How could a protein grip a patch of helices and loops where charged side chains, mostly acidic, surrounded only a little hydrophobic surface? Water already solvates such groups well, and a binder has to repay the cost of displacing it. That was the problem posed by this site on an XRE-family helix-turn-helix transcriptional regulator from Microbacteriaceae.

The target sequence was: MSEKDRLMDDASQATASTRPERLWRHLVGEQLRGIRTERGETLRDVAARAAVSPQYLSEIERGHKEPSSEILAALGESLDTTLLDLTNGVADRLRSATASRGEFTLAA

The binder, a nanobody, started as: QVQLQESGGGLVQAGDSLRLSCAASGRTDSISGMGWFRQAPGKEREFVAGISRKVGITHYADFVKGRFTISRDNVKNTVYLQMNSLKPEDTAVYYCAAQRRLRRLGREEYYVYWGQGTQVTVSS

The two are predicted to dock like this:
Amino acid sequence: MSEKDRLMDDASQATASTRPERLWRHLVGEQLRGIRTERGETLRDVAARAAVSPQYLSEIERGHKEPSSEILAALGESLDTTLLDLTNGVADRLRSATASRGEFTLAA
Amino acid sequence: QVQLQESGGGLVQAGDSLRLSCAASGRTDSISGMGWFRQAPGKEREFVAGISRKVGITHYADFVKGRFTISRDNVKNTVYLQMNSLKPEDTAVYYCAAQRRLRRLGREEYYVYWGQGTQVTVSS
């Protein structure tokens, strides 16, 4: 991925081109994958319970697809979690990412 | 084959802060969710806060949100409960517990390993 080539400065471009909404899709995917792998379950197992294909779940986990609220709820149920806990975990990921960037110290 | 060792309990004044620690040892790669429960005299044991060890999901009981923060140090296999603005109502024995696999963090029945508990007493 080379969107950085234009200016080579993530901090400047992050405020202009990387909005929280765009990051949300990727963080949702990361959260779902994190829960699934921590449960020790395969894409096939989780997808079957949520009535989606393993390929579709893989795309969701990688941030390539944005699930409807109904699909997200079905995935949450398949992963034995609530929509509230899932969304709170995604928000925590976003907070951690922005906090780490805000505390970065410039090298001299 | 997992042992949980709590520390950091004690007697404090209302308004004080306290940090509990729970170190896991043994086959720690066979556990995931970890949590804190408490039991006050004459009450049933209740969930306080939980965290998944790898993905970092957290969940808090409604009564402690905003005052308590759960965190983890996976290098030390330790989970912490930072308790701020303590009240006499927080007086209880605090138990660390762990799940074999990640399940709902607020459900006591999913916790299979338990510490011995550490007393927290908050005087007015």

All structures and binding outcomes here were predictions, with no experimental measurements behind them. Residues were numbered sequentially along each chain, not by an antibody scheme. Each step modified the best design so far, called the template.

## Step 1: S32I

The binder's Ser32, in CDR1, lay against the target's Glu38 and hydrogen-bonded to it. Relative to the template, S32I was predicted to bind worse. No reliable pose emerged, but isoleucine has no hydroxyl, so losing that bond was a likely cause.

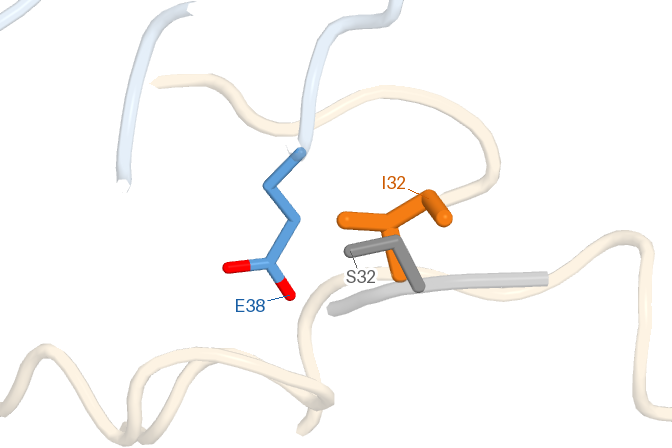
S32I is shown near the target's Glu38, with the old side chain gray, the new one orange and target residues blue. Here and below, any dashes link polar atoms that lie close in one sampled model; the text follows the consensus of the predictions, so the two can differ.

## Step 2: S52Y and K54Y

In the binder's CDR2, Ser52 grazed the target's Glu38, while Lys54 rested on it and bonded to it through the backbone. Following S52Y and K54Y together, the target was expected to be bound less well than by the template. The variant could not be placed with confidence, and neither tyrosine could be blamed separately.

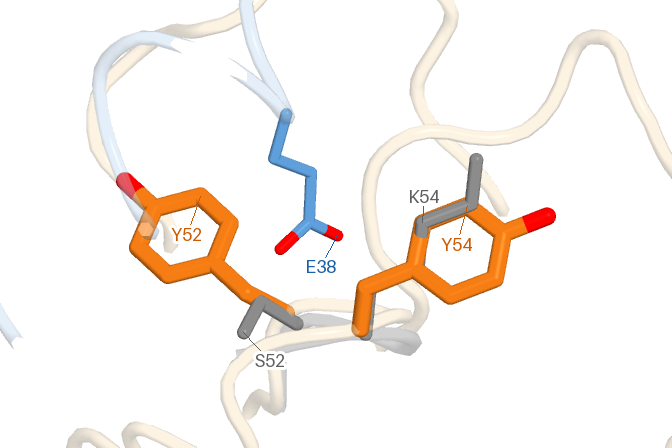
S52Y and K54Y are overlaid on the template's pose beside the target's Glu38.

## Step 3: R101Q

The binder's Arg101, in CDR3, only brushed the target's Arg39 and Gly40. With the template as the baseline, R101Q kept predicted affinity about level, and it was not adopted. Its geometry was uncertain, but the arginine's charge seemed dispensable.

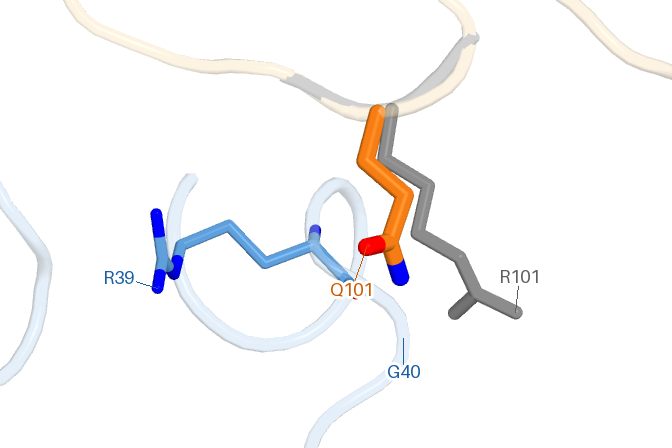
R101Q is overlaid on the template's pose near the target's Arg39 and Gly40.

## Step 4: S52L

This replacement changed only the binder's Ser52, at the fringe of the target's Glu38. If S52L were made, binding would be expected to suffer. There was no trustworthy pose, though leucine may have been too bulky and nonpolar beside a carboxylate.

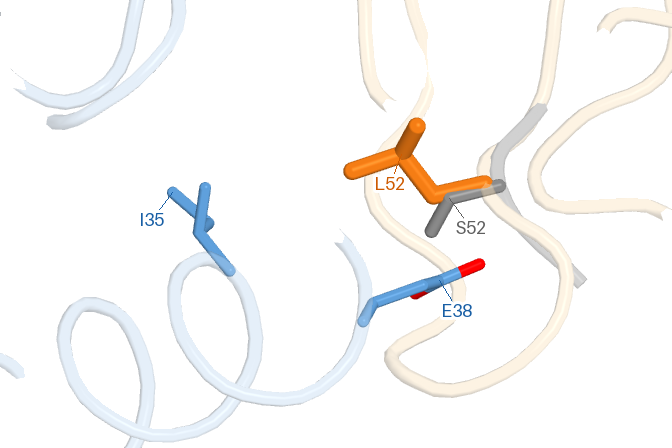
S52L is laid onto the template's pose with the target's Ile35 and Glu38.

## Step 5: G33H

The binder's Gly33, in CDR1, made marginal contact with the target's Glu38. The G33H change was predicted to hurt binding. Where the histidine sat remained unclear; adding a side chain may have crowded the loop or restricted its backbone.

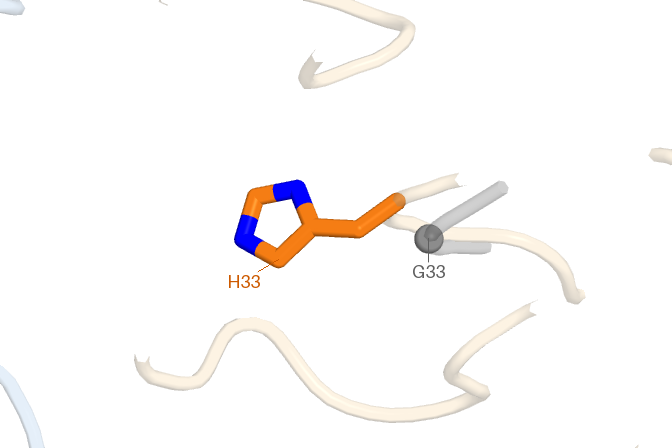
G33H is shown with no target residue close enough to draw.

## Step 6: S52H

Here a polar ring replaced the binder's Ser52, which scarcely reached the target's Glu38. The S52H variant was expected to bind less tightly than the template. No dependable structure resulted, but since histidine and leucine had both lost ground, size looked like the shared problem.

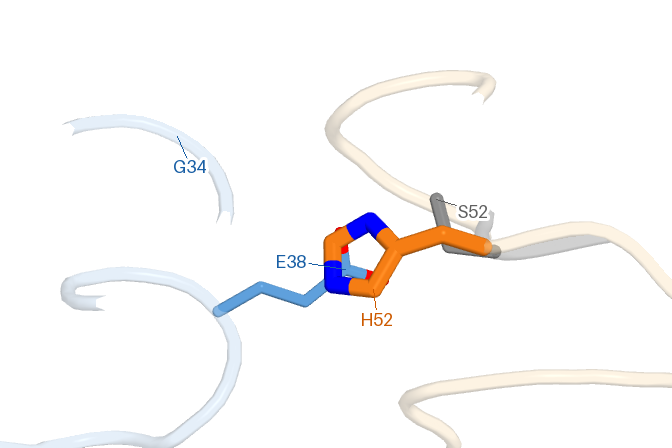
S52H is laid onto the template's pose with the target's Gly34 and Glu38.

## Step 7: S32K

Lysine brought a positive charge to where the binder's Ser32 had hydrogen-bonded to the target's Glu38. Relative to the template, S32K was predicted to bind more weakly. Its placement was unresolved, but an opposite charge apparently could not substitute for a short, well-positioned hydroxyl. The starting design remained the template.

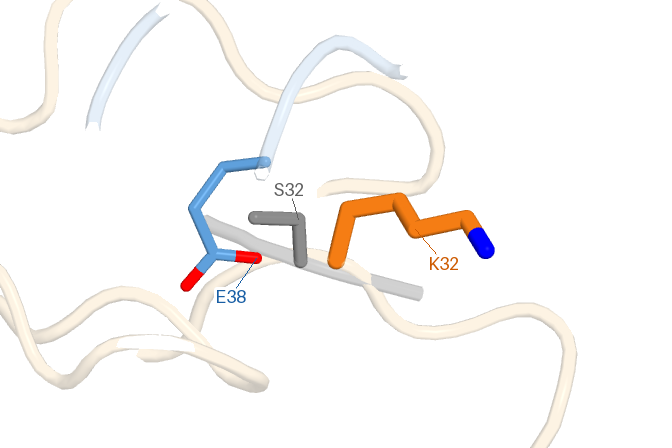
S32K is shown beside the target's Glu38.

## Step 8: I57Q and R101Q

The binder's Ile57, in CDR2, rested against the target's Ile35, while its Arg101 skimmed the target's Arg39 and Gly40. Following I57Q and R101Q, the target was predicted to be bound better, and this pair entered the template.

Gln57 kept the Ile35 contact, reached the target's Asp85 and hydrogen-bonded to its Thr81, whereas Gln101 hardly met Arg39. The binder's Arg103 gained a salt bridge to the target's Asp80, and its Arg104 bonded to the Thr81 backbone, although its Ser32 no longer pressed on the target's Glu38. Since R101Q alone had been about neutral, Gln57 was the likelier contributor, its amide perhaps suiting the polar rim around Ile35.

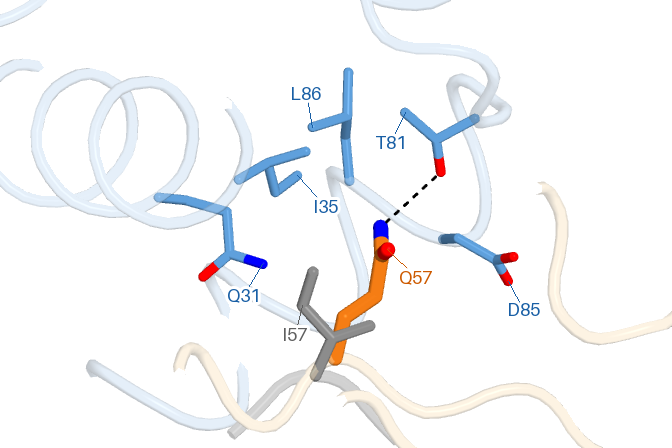
I57Q is shown among the target's Gln31, Ile35, Thr81, Asp85 and Leu86.

## Step 9: T58N

The binder's Thr58, in CDR2, had only glancing contact with the target's Asp85 and Asp92. With the template as the baseline, T58N raised predicted affinity, and it was carried forward. Asn58 hydrogen-bonded to Asp92, probably because its amide reached farther than the threonine hydroxyl.

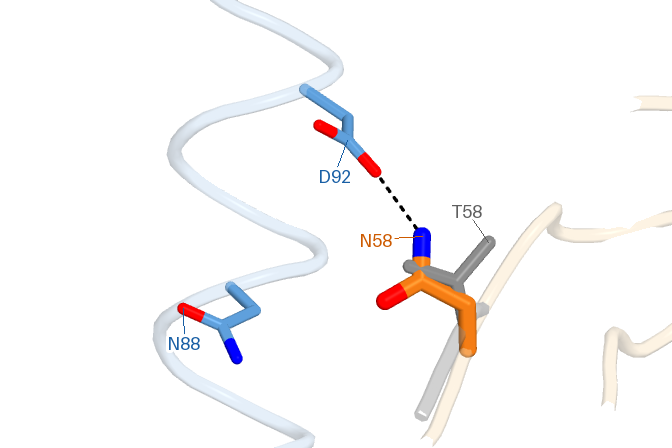
T58N is shown with the target's Asn88 and Asp92.

## Step 10: L102W

The binder's Leu102, in CDR3, lay across the target's Glu38 and Arg39, with a backbone hydrogen bond to the latter. If L102W were made, predicted binding would be severely compromised.

Trp102 kept those contacts and added the target's Ile35, Asp80 and Thr81, and the binder's Gln57 and Arg103 gained contacts too. This did not explain the loss, though the large ring might have shielded polar groups from water without compensating them.

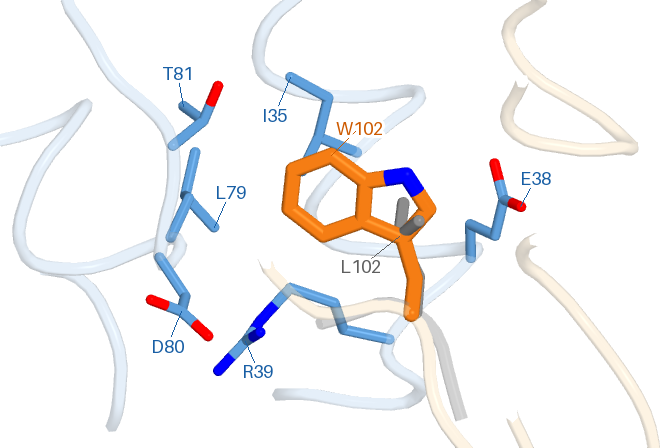
L102W is shown with the target's Ile35, Glu38, Arg39, Leu79, Asp80 and Thr81.

## Step 11: V55L

The binder's Val55, in CDR2, sat on the target's Gly34 and Ile35 and bonded through its backbone to the target's Glu38. The V55L change was predicted to hurt binding badly.

Leu55 retained these contacts, while the binder's Gln57 lost its packing against the target's Asp85 and the binder's Arg104 met the target's Thr82. Such modest shifts left the large drop unexplained; perhaps leucine was too long to sit snugly against the helix.

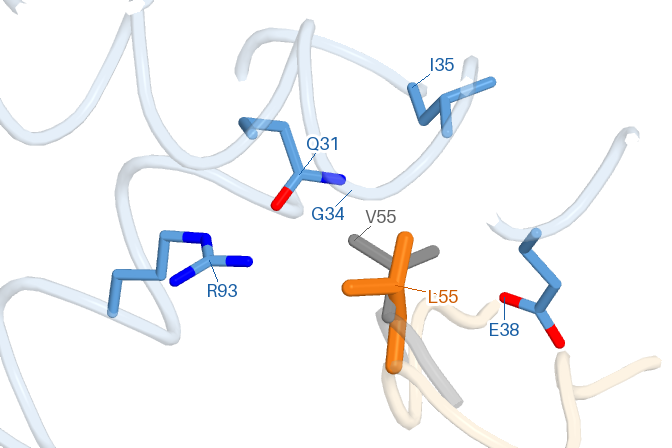
V55L is shown with the target's Gln31, Gly34, Ile35, Glu38 and Arg93.

## Step 12: S32N

The binder's Ser32 touched and hydrogen-bonded to the target's Glu38 in this template too. The S32N variant was expected to bind far less tightly. It gave no convincing pose. With hydrophobic, charged and amide replacements all unfavorable, the position seemed to need serine's particular size and geometry.

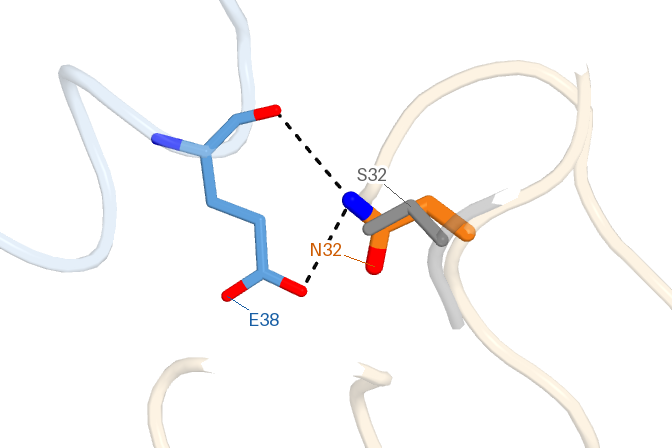
S32N is shown beside the target's Glu38.

## Step 13: R104D

The binder's Arg104, in CDR3, formed salt bridges with the target's Glu77 and Asp80, and both packed against and hydrogen-bonded to its Asp80 and Thr81. Relative to the template, R104D was predicted to bind far worse. The new contacts could not be established, but repulsion between aspartate and this acidic patch was a plausible cause.

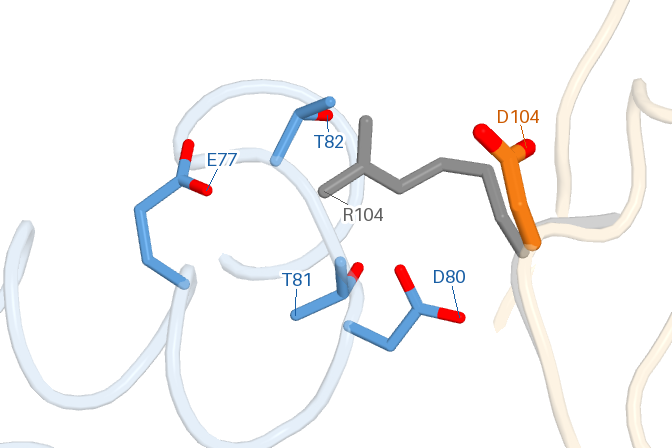
R104D is overlaid on the template's pose with the target's Glu77, Asp80, Thr81 and Thr82.

## Step 14: G33L

Leucine replaced the binder's Gly33, which only just met the target's Glu38. Following G33L, the target was predicted to be bound much more weakly than by the template.

Leu33 found no lasting target contact, and the binder's Ser32, Arg53 and Lys54 lost their hydrogen bonds to Glu38, despite new contacts at its Val55, Gln57 and Asn58. Together with G33H, this suggested that glycine let the neighboring loops close around Glu38.

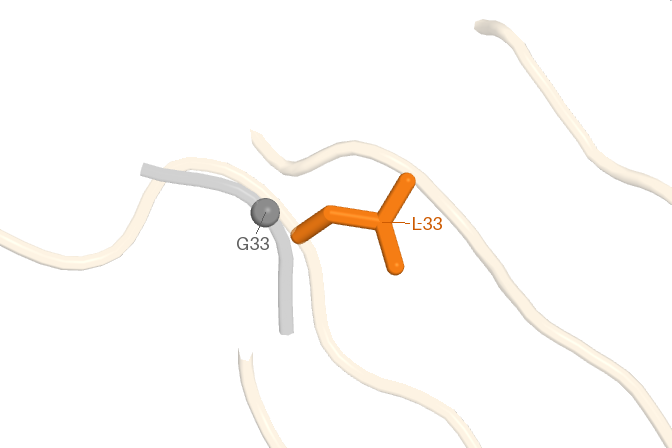
G33L is shown with no target residue near enough to draw.

## Step 15: R104H

Histidine replaced the binder's Arg104, which bridged to the target's Glu77 and Asp80 and contacted its Thr81. With the template as the baseline, R104H raised predicted affinity greatly, and the variant became the template.

His104 kept the packing and backbone hydrogen bond to Asp80 but made no salt bridge. The binder's Arg103 also lost its bridge to Asp80, and its Gln101 and Leu102 lost bonds to the target's Arg39. Meanwhile the binder's Gln57 settled against the target's Ile35 and bonded to the target's Gln31 and Asp85 backbone. This trade did not clearly explain the gain. A compact, largely neutral ring may have let CDR2 seat better while avoiding aspartate's repulsion.

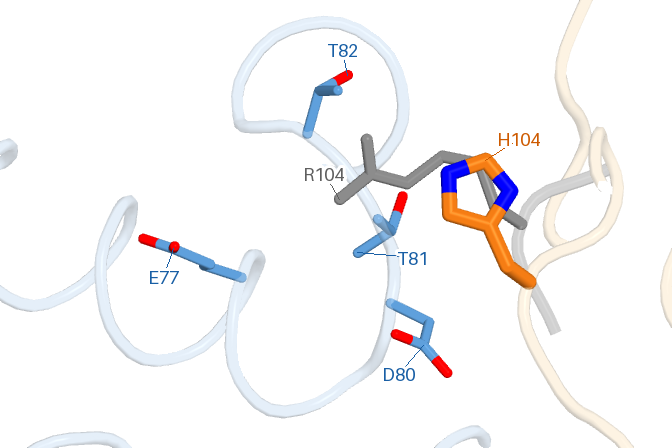
R104H is shown with the target's Glu77, Asp80, Thr81 and Thr82.

## Step 16: L102M

The binder's Leu102 still leaned on the target's Glu38 and Arg39. If L102M were made, binding would be expected to weaken. Met102 touched the same residues, so contacts offered no explanation. Leucine's compact, branched shape may have fitted better than either methionine or tryptophan.

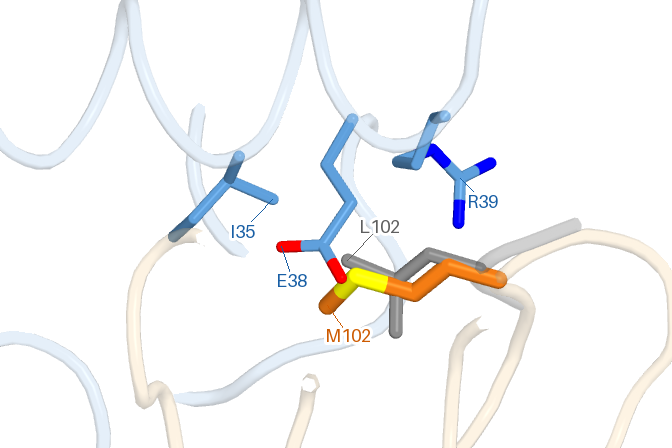
L102M is shown with the target's Ile35, Glu38 and Arg39.

## Step 17: S52F

By now, the binder's Ser52 hydrogen-bonded to the target's Glu38. The S52F change was predicted to hurt binding severely. No secure pose was found, but phenylalanine removed the hydroxyl and, like the other replacements here, probably added too much bulk.

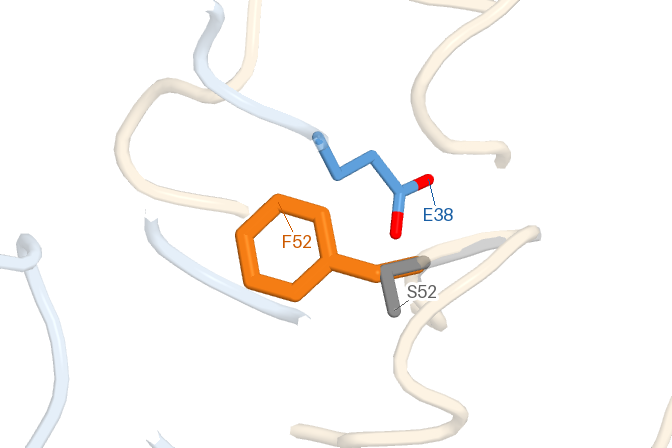
S52F is laid onto the template's pose beside the target's Glu38.

## Step 18: H59W

The binder's His59, in CDR2, lay against the target's Asp85 and hydrogen-bonded to it. The H59W variant was expected to bind far less tightly than the template.

Trp59 contacted the target's Thr82 instead. The binder's Gln57 lost its hold on the target's Gln31 and Ile35, and the binder's His104 lost its backbone bond to the target's Asp80. The larger ring apparently disturbed the fit well beyond its own position.

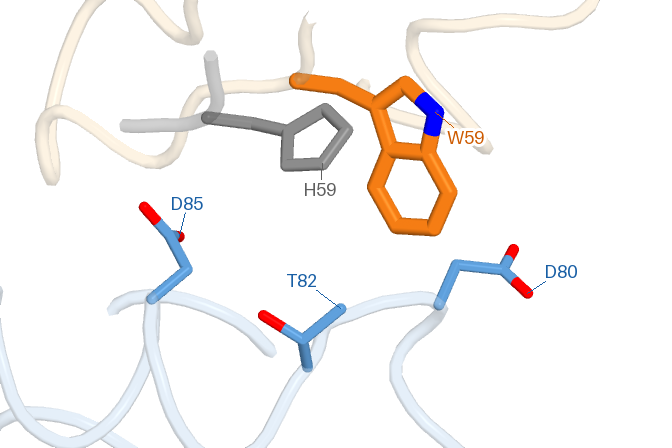
H59W is shown with the target's Asp80, Thr82 and Asp85.

## What the target wanted

The best design carried I57Q, T58N, R101Q and R104H. It was predicted to bind far better than the start, with moderate confidence in its modelled interface.

Its sequence was: QVQLQESGGGLVQAGDSLRLSCAASGRTDSISGMGWFRQAPGKEREFVAGISRKVGQNHYADFVKGRFTISRDNVKNTVYLQMNSLKPEDTAVYYCAAQRQLRHLGREEYYVYWGQGTQVTVSS

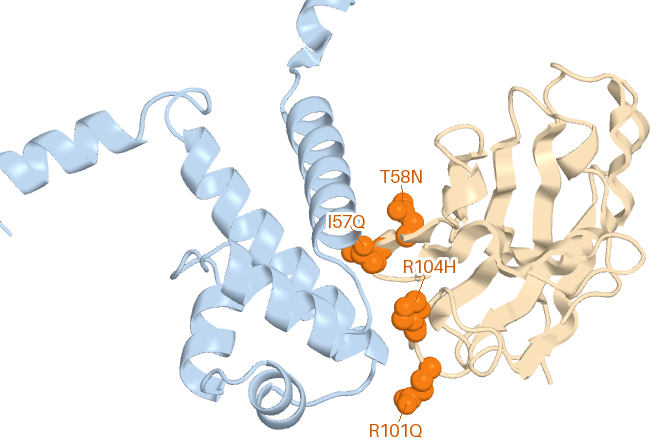
The final complex is shown with the target pale blue, the binder pale orange and side chains that differ from the start as orange spheres.

The predictions favored a close fit around the target's Glu38, which accepted hydrogen bonds from the binder's Ser32 and Ser52 and from the backbone of its Arg53, Lys54 and Val55. That meant keeping both serines, and glycine at binder position 33. Modest branched side chains suited the neighboring surface: the binder's Val55 over the target's Gly34 and Ile35, and the binder's Leu102 over the target's Glu38 and Arg39.

Elsewhere the predictions favored polar, largely uncharged binder residues: Gln57 toward the target's Gln31, Ile35 and Asp85, His59 at Asp85, and His104 at the target's Asp80. The binder's Asn58 was also favored, although its bond to the target's Asp92 was not among the final contacts. The predictions argued against an acid at binder position 104, and against extra bulk at positions 32, 33, 52, 55, 59 and 102, even when it added contacts.